The surface that this binder covered runs across a group of strands and the loops beside them, with a nonpolar centre and polar and charged side chains around its rim. It belongs to the molybdopterin synthase sulfur carrier subunit of Scleractinia, the stony corals. All structures and binding outcomes here were predicted by computation, and none was measured.

The target sequence: MEHVNNDSSEQVEVTVLFFAKSRELSEQRSAEIFIGKQLTGKDLISNIINNFPSLSGIQDSLVIAVNQNYIERDSLINFRGGEEVAVIPPISGG

The starting design, an 89-residue minibinder: MSALEEIIEMLKKAMDADGEEIIKEVEKIEKKINKELGDEVSEDLKKLLRIVKIAIKNYPPDSHEVVKILLQVLIEIAENLLKEEEEED

Structure prediction before any mutation:
Amino acid sequence: MEHVNNDSSEQVEVTVLFFAKSRELSEQRSAEIFIGKQLTGKDLISNIINNFPSLSGIQDSLVIAVNQNYIERDSLINFRGGEEVAVIPPISGG
Amino acid sequence: MSALEEIIEMLKKAMDADGEEIIKEVEKIEKKINKELGDEVSEDLKKLLRIVKIAIKNYPPDSHEVVKILLQVLIEIAENLLKEEEEED
């Protein structure tokens, strides 16, 4: 069975940084995950939630920054490996 | 007033600032943090402030909404650090 779409040659490693509530929910300050080389912001968030399901409750309001640049959900991002992906949770009730 | 209390007030002032004044306030906050907080305590604050600075510089017309969200998160982090500082047992 051929599944070239899941070939590891199409993935790179990035470091996810958790802040505030996302650090509490994930129970860690950072983690390394493998993601595709080209994702939208929506896809990136989905990948993060798949790797850290405890974050699913705040998924709709997360702010994501890649190498310190915030990412809109419709933006297309090209990953080379080694990027820092900041996961910044929303403030409830504000 | 403690350094964290001052930083929280400065962050709240930045929340009320318009346009380019936000970057001036953020730079004052960054200097205060560097001067008065230890590295471990300040690491999260510094990283988020750098994201704010880059957002303002790279996307000034479109960055104000995300900047306000980030400033609110910074206030929450600083308030939690202040709470920990006051709970000495």
């Amino acid at each position: 069975m051929e599944h070239v779409n899941n070939d590891s040659s199409e993935q790179v490693e990035v470091t996810v940084l958790f802040f505030a509530k996302s650090r509490e929910l994930s129970e860690q300050r950072s983690a390394e995950i493998f993601i595709g080389k080209q994702l939208t912001g929506k896809d990136l968030i989905s990948n993060i939630i798949n790797n850290f399901p405890s974050l699913s409750g705040i998924q709709d309001s997360l702010v994501i920054a890649v190498n310190q640049n915030y990412i809109e959900r419709d933006s297309l991002i090209n990953f080379r490996g080694g990027e820092e992906v900041a996961v910044i949770p929303p403030i409830s009730g504000g | 007033m403690s350094a964290l209390e001052e930083i929280i007030e400065m962050l709240k002032k930045a929340m009320d600032a318009d346009g380019e004044e936000i970057i001036k306030e953020v730079e004052k906050i960054e200097k205060k943090i560097n001067k008065e907080l230890g590295d471990e305590v300040s690491e999260d604050l510094k990283k988020l402030l750098r994201i704010v600075k880059i957002a303002i510089k790279n996307y000034p017309p479109d960055s104000h909404e995300v900047v306000k969200i980030l400033l609110q998160v910074l206030i929450e982090i600083a308030e939690n650090l202040l709470k920990e500082e006051e709970e000495e047992d």

The binder met the target mainly through its third and fourth helices. Its Leu48, Ile51, Leu70 and Val73 covered the target's Phe19, Ala65, Ile88 and Ile91, while its Ala55, Tyr59 and Val66 gathered around target Tyr70. At the rim, binder Asp44 formed a salt bridge with target Arg23. A script chose the mutations, and each variant was built on and compared with the best design so far, the incumbent.

At first look, I54Y seemed to hurt predicted binding. The binder's Ile54, in helix 3, had rested against target Gln68, whereas the tyrosine only grazed Gln68 and Asn69. A bulky ring was probably a poor fit for this polar loop, and the starting design stayed.

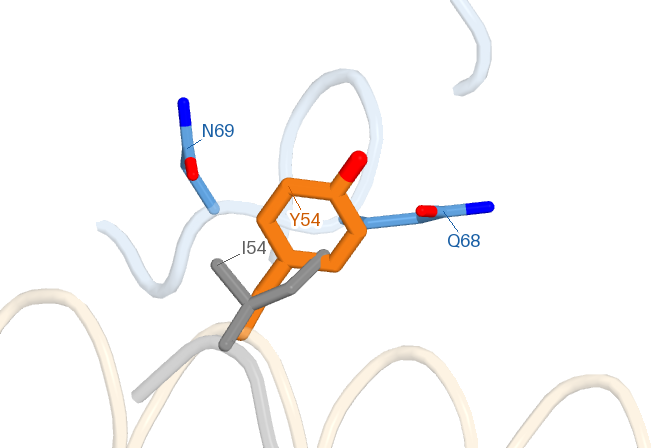
I54Y beside target Gln68 and Asn69, with the old side chain in gray, the new one in orange and target residues in blue. Each close-up shows one of several predicted models, with close polar atoms joined by dashes; the text follows the consensus of the predictions, so the two can differ.

Following L48N, the complex showed severely impaired binding in the prediction. Binder Leu48 had nestled against target Phe19 and Ile88, and with asparagine there the binder could not be placed reliably. An amide amid nonpolar groups gives up water without finding hydrogen-bond partners, which likely explains the loss.

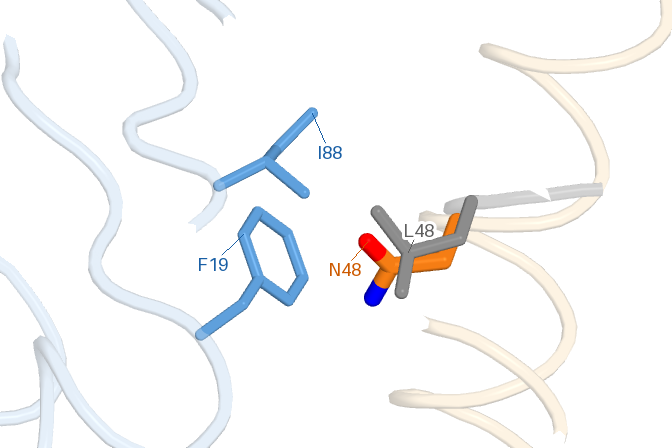
L48N, overlaid on the earlier design's pose, with target Phe19 and Ile88.

The binder was modified through D62S, and its predicted affinity rose. Its Asp62, in helix 4, had brushed target Tyr70. The serine made no lasting contact, but binder Ile69 now settled against target Val63. Removing a charge may have let the helix seat better. This variant became the incumbent.

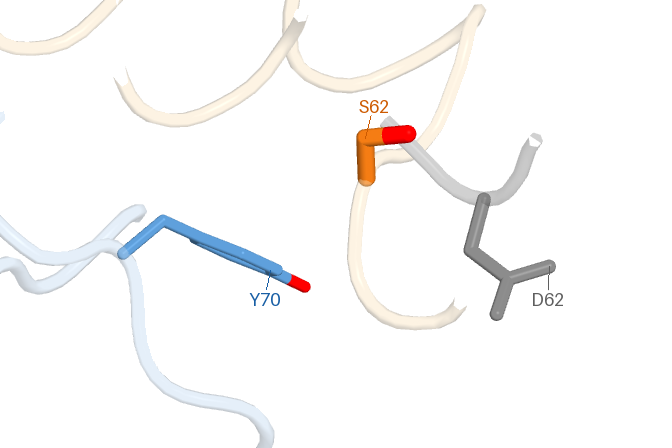
D62S shown with target Tyr70.

P61E+I69R+V73P appeared to hurt predicted binding badly, leaving no trustworthy arrangement of the complex. Binder Pro61 had lacked a steady partner, but Ile69 had lain against the target's Val63 and Pro90, and Val73 against its Ile88 and Ile91. Proline within a helix breaks backbone hydrogen bonding, and arginine brings charge to a nonpolar patch, so either could have been responsible.

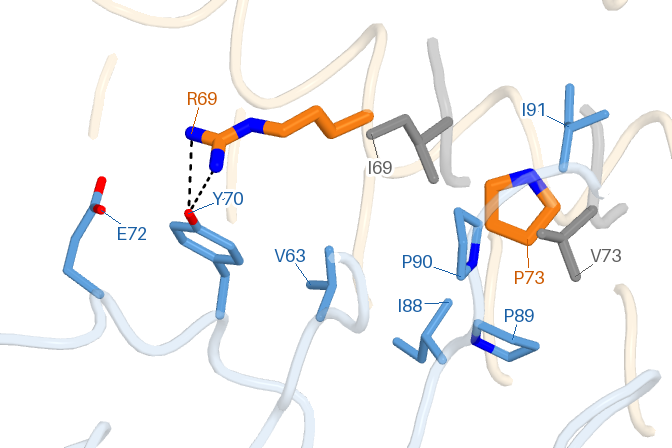
V73P and I69R among target residues including Val63, Ile88, Pro90 and Ile91.

After I51M+I69Q+E76D, modelled binding was far weaker, and the binder's position was uncertain. Its Ile51 had touched target Ala65 and Gln68, its Ile69 target Val63 and Pro90, and its Glu76 target Ile91. Shape or polarity changed at all these sites together, so the damage could not be assigned.

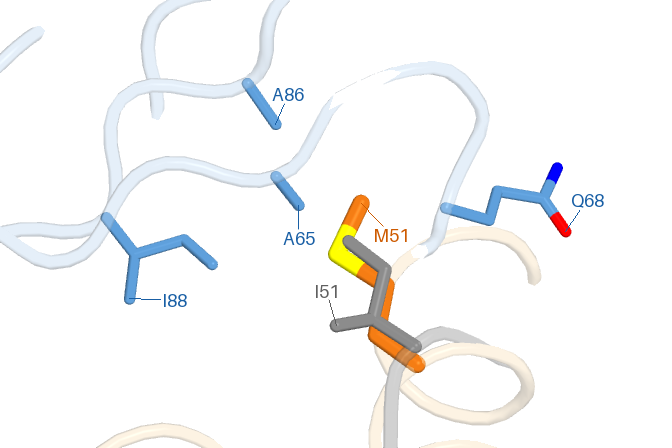
I51M with target Ala65, Gln68, Ala86 and Ile88.

With L70I in the binder, computed affinity rose. Leucine and isoleucine both leaned on target Ile88, so the contacts did not explain the gain, though branching nearer the backbone may have given a closer fit. The incumbent now carried D62S+L70I.

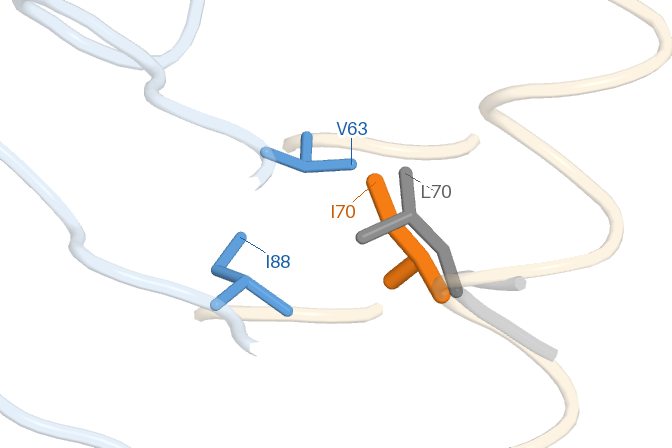
L70I next to target Val63 and Ile88.

On a quick reading, E40Y+L48Y+A55S greatly hurt predicted binding. No dependable complex emerged. Binder Glu40 had been outside the interface, and Ala55 had sat against target Tyr70. Given the L48N result, a likely culprit was the loss of leucine against target Phe19 and Ile88, where tyrosine would be both larger and more polar.

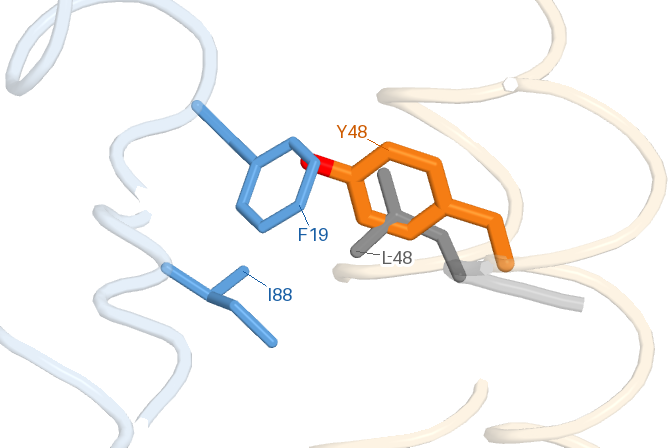
L48Y facing target Phe19 and Ile88.

Following K47D+Y59F+E76I, the complex was predicted to bind far less well, and its geometry was unresolved. In the incumbent, Lys47 had lain along target Leu17 and formed a salt bridge with target Glu84, so aspartate plausibly replaced attraction with repulsion. The other mutations altered side chains touching target Tyr70 and Ile91 and may have contributed.

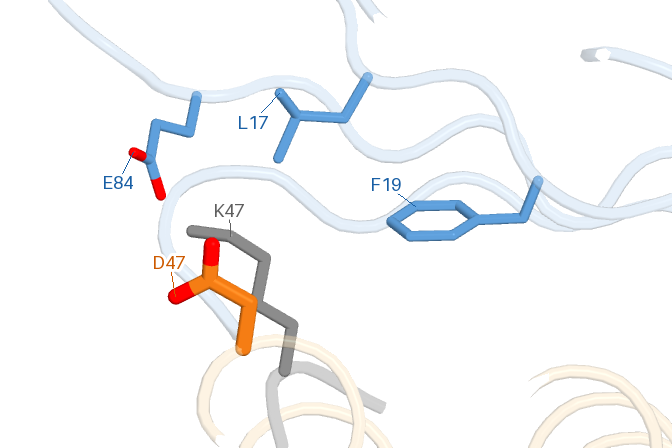
K47D with target Leu17, Phe19 and Glu84.

The binder was altered through I51V+I54N+V66A, and its expected affinity rose. Its Val51 kept isoleucine's contacts with target Ala65 and Gln68 and added Tyr70. Where binder Ile54 had simply leaned on target Gln68, Asn54 hydrogen-bonded to that residue's backbone and to target Asn69. Binder Ala66 retained target Tyr70 and also reached Val63.

Elsewhere, the binder's Tyr59 met target Glu72, its Ser62 hydrogen-bonded to the same glutamate, and its Ile70 gained target Val63. Smaller side chains may have let the helices approach more closely, although no single mutation could be credited. All three joined the incumbent.

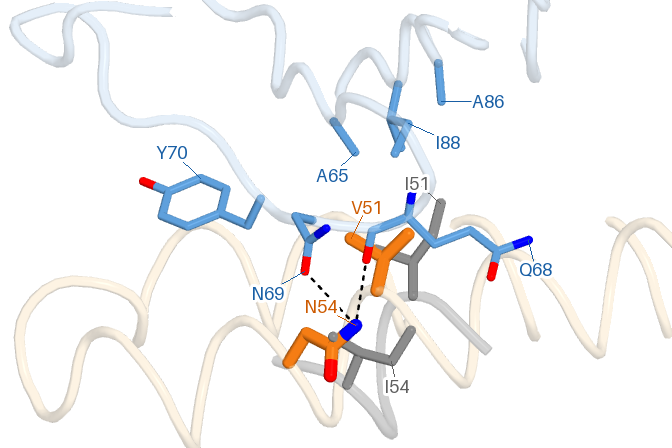
I51V and I54N with target residues including Ala65, Gln68, Asn69 and Tyr70.

I7T+K47I+N58A looked neutral for predicted binding, and the incumbent stood. Binder position 47 exchanged its salt bridge to target Glu84 for nonpolar contact with target Phe19, perhaps an even trade. Binder Ala58 lost asparagine's faint touch on target Asn69, and position 7, in helix 1, stayed clear of the target.

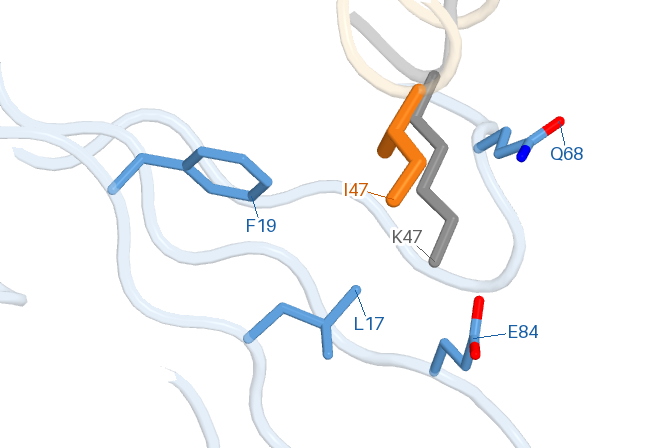
K47I amid target Leu17, Phe19, Gln68 and Glu84.

Following E9K, the complex showed essentially unchanged binding in the model. Neither side chain at this position in the binder's first helix engaged the target, which presumably made the charge reversal harmless. It was not kept.

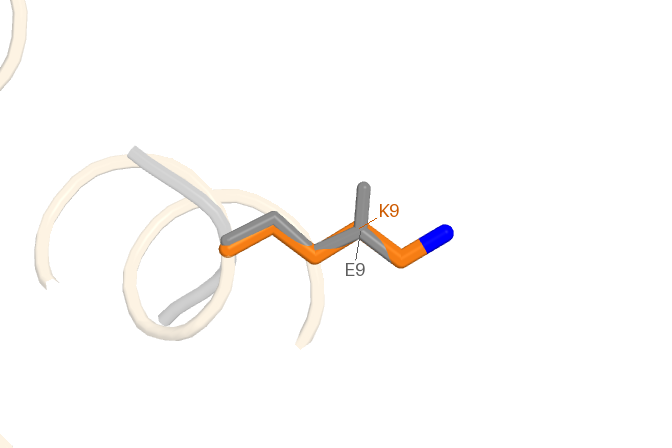
E9K, with no target residue near enough to draw.

When the binder took on K46L, its predicted affinity held steady. Neither lysine nor leucine had a stable target contact. Nearby, binder Lys47 gained target Gln68, and binder Asn54 rested on target Asn69 and moved its hydrogen bond from the backbone of target Gln68 to that of Tyr70. These shifts did not displace the incumbent.

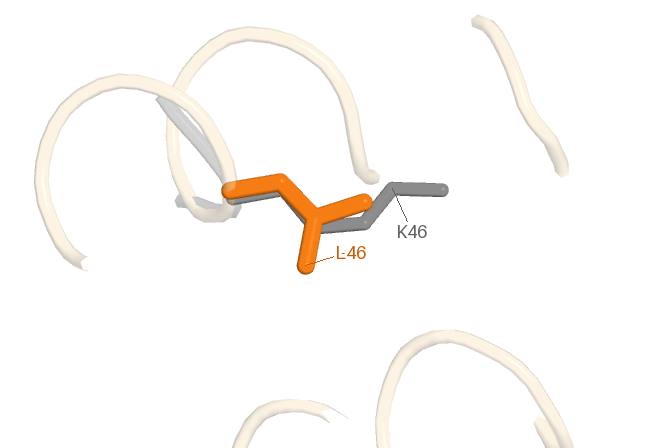
K46L, with no target residue within drawing range.

A quick look at N80E suggested no real change in predicted binding. Binder position 80 held no contact before or after. An approach between like charges, binder Glu76 and target Glu24, disappeared without evident benefit, and the mutation was left behind.

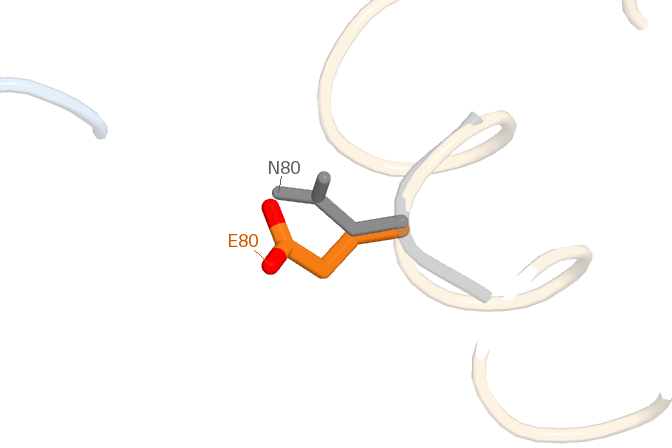
N80E, with no target residue close enough to appear.

After A66M, computed binding was impaired. Like alanine, the methionine touched target Val63 and Tyr70, but binder Val51 and Ala55 both lost that tyrosine, and binder Tyr59 lost target Glu72. The longer side chain seemed to act as a wedge, keeping its own contacts at its neighbours' expense.

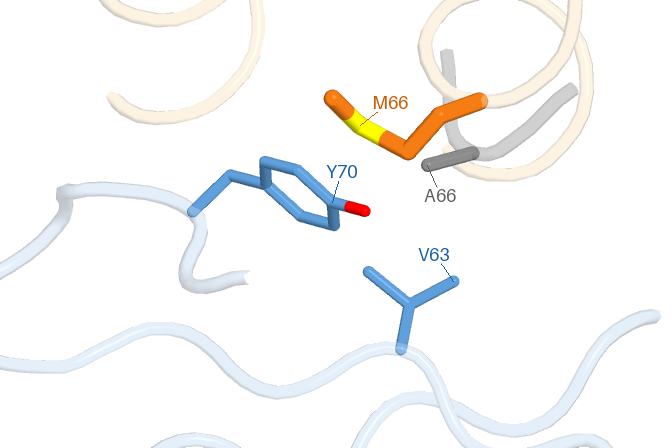
A66M against target Val63 and Tyr70.

The binder was changed through K35R+K47I+Y59H, and its modelled affinity stayed about level. In the binder's loop, Tyr59 had rested on target Tyr70 and Glu72. Histidine still lay against that tyrosine and hydrogen-bonded to its backbone and to the glutamate. Binder Ile47 again traded target Glu84 for Phe19, binder Val51 lost target Tyr70, and position 35 remained uninvolved. The new hydrogen bonds came with no net gain, so the incumbent remained.

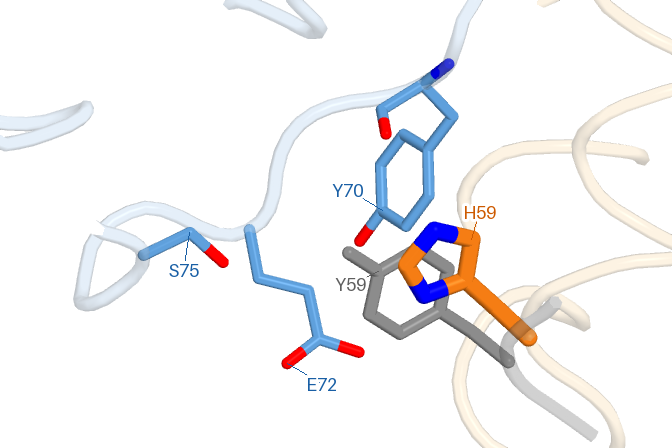
Y59H with target Tyr70, Glu72 and Ser75.

N54V+S63Q+V73L seemed to hurt predicted binding severely. Binder Val54 touched target Asn69 but could not make asparagine's hydrogen bonds. Binder Gln63 skimmed target Glu72, whereas serine had rested on target Tyr70. Binder Leu73 kept target Ile88 and gained Pro89, but gave up Ala20 and Ile91.

Although the binder's Glu76 found hydrogen bonds to target Ser92, its Ala55, Ser62 and Ala66 lost target Tyr70, Glu72 and Val63, respectively. Such widespread changes suggested that the mutations together had shifted the binder.

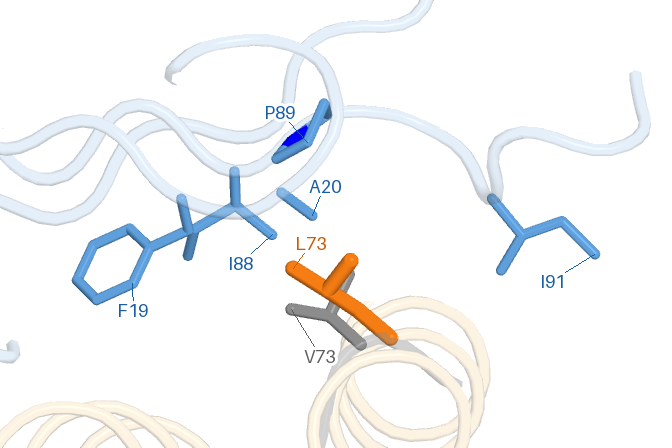
V73L among target Phe19, Ala20, Ile88, Pro89 and Ile91.

Following S42A+K47I+Q72R, the complex showed weaker predicted binding. Binder position 42 had no steady contact either way, and Ile47 once more swapped target Glu84 for Phe19. Binder Arg72 reached target Gly94, abandoning glutamine's contact with target Ile91. Because K47I had appeared in neutral variants, suspicion fell on the other mutations, particularly Q72R, though neither was tried alone.

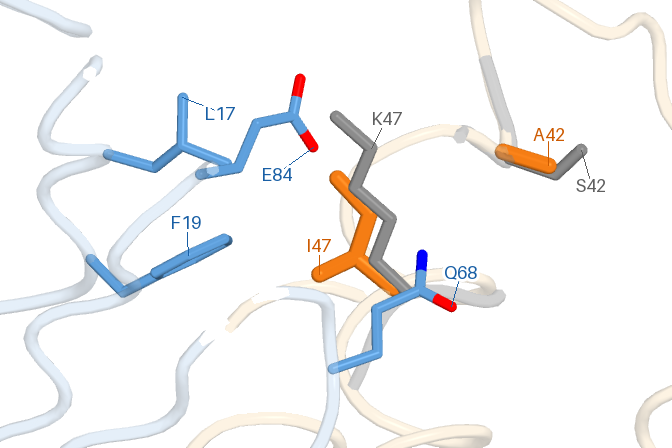
K47I and S42A with target Leu17, Phe19, Gln68 and Glu84.

With I69M, the binder's expected affinity fell. Methionine kept isoleucine's contacts with target Val63 and Pro90 and added Pro89, which binder Val73 also reached, while binder Glu76 lost target Ile91. The contacts offered no clear explanation, though holding a flexible methionine still may cost more than holding isoleucine.

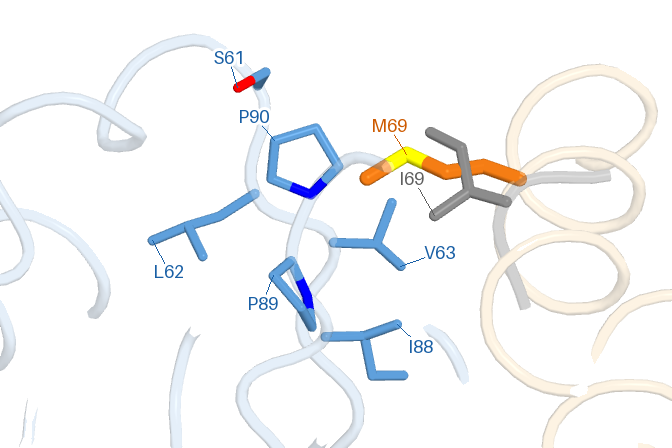
I69M near target residues including Val63, Pro89 and Pro90.

K47N+R50K+I69D appeared to hurt predicted binding. Binder Asn47 replaced the salt bridge to target Glu84 with a contact on Phe19 and a hydrogen bond to Gln68, and binder Lys50 lay against that glutamine as arginine had. Binder Asp69 kept target Pro90 but lost Val63. A carboxylate probably suited this nonpolar spot poorly, though its effect was not isolated.

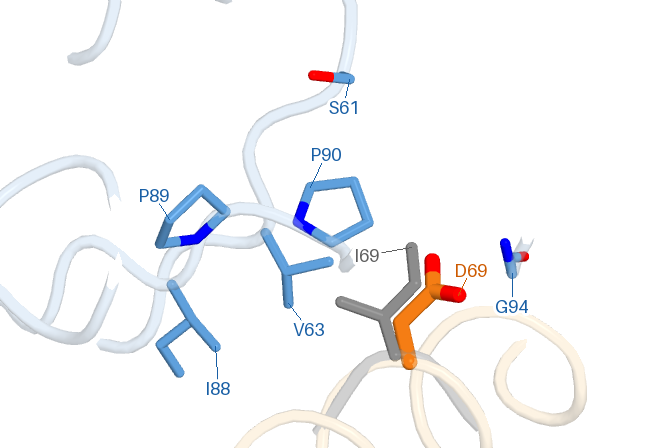
I69D near target residues including Val63, Ile88 and Pro90.

The best design overall carried I51V+I54N+D62S+V66A+L70I. It was predicted to bind far better than the starting design, with a confidently modelled interface.

Its sequence: MSALEEIIEMLKKAMDADGEEIIKEVEKIEKKINKELGDEVSEDLKKLLRVVKNAIKNYPPSSHEAVKIILQVLIEIAENLLKEEEEED

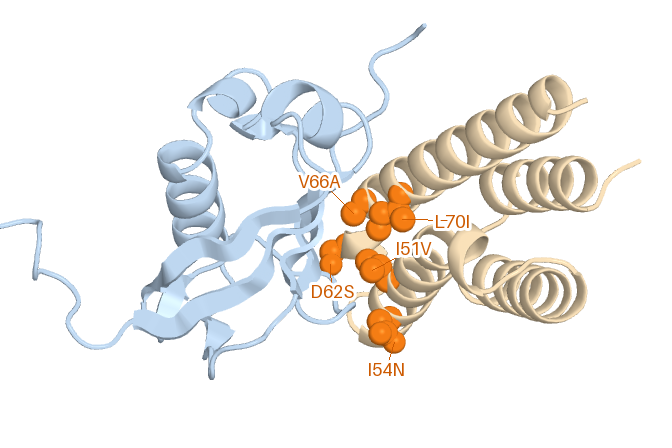
The whole final complex, with the target in pale blue, the binder in pale orange and side chains that differ from the start as orange spheres.

Against this target, the predictions favored a closely fitted aliphatic centre. On the binder, that meant leucine at 48 over target Phe19 and Ile88, isoleucines at 69 and 70 over target Val63, Ile88 and Pro90, and valine at 73 among target Ala20, Ile88 and Ile91. Single mutations supported the choices at 48, 69 and 70, and showed that shape mattered even among nonpolar residues.

Around target Tyr70, they favored small binder side chains, Val51, Ala55 and Ala66, together with polar partners for the surrounding loop: binder Asn54 for target Gln68 and Asn69, and binder Ser62 for target Glu72. Much of that evidence came from combined mutations. At the rim, binder Asp44 and Lys47 paired with target Arg23 and Glu84, although the aspartate was never varied and the lysine seemed replaceable by isoleucine.

The predictions argued against polar or charged groups in the nonpolar centre and against bulk at binder positions 54 and 66. Less directly, they also argued against proline or leucine at binder position 73, and against an acidic side chain facing target Glu84.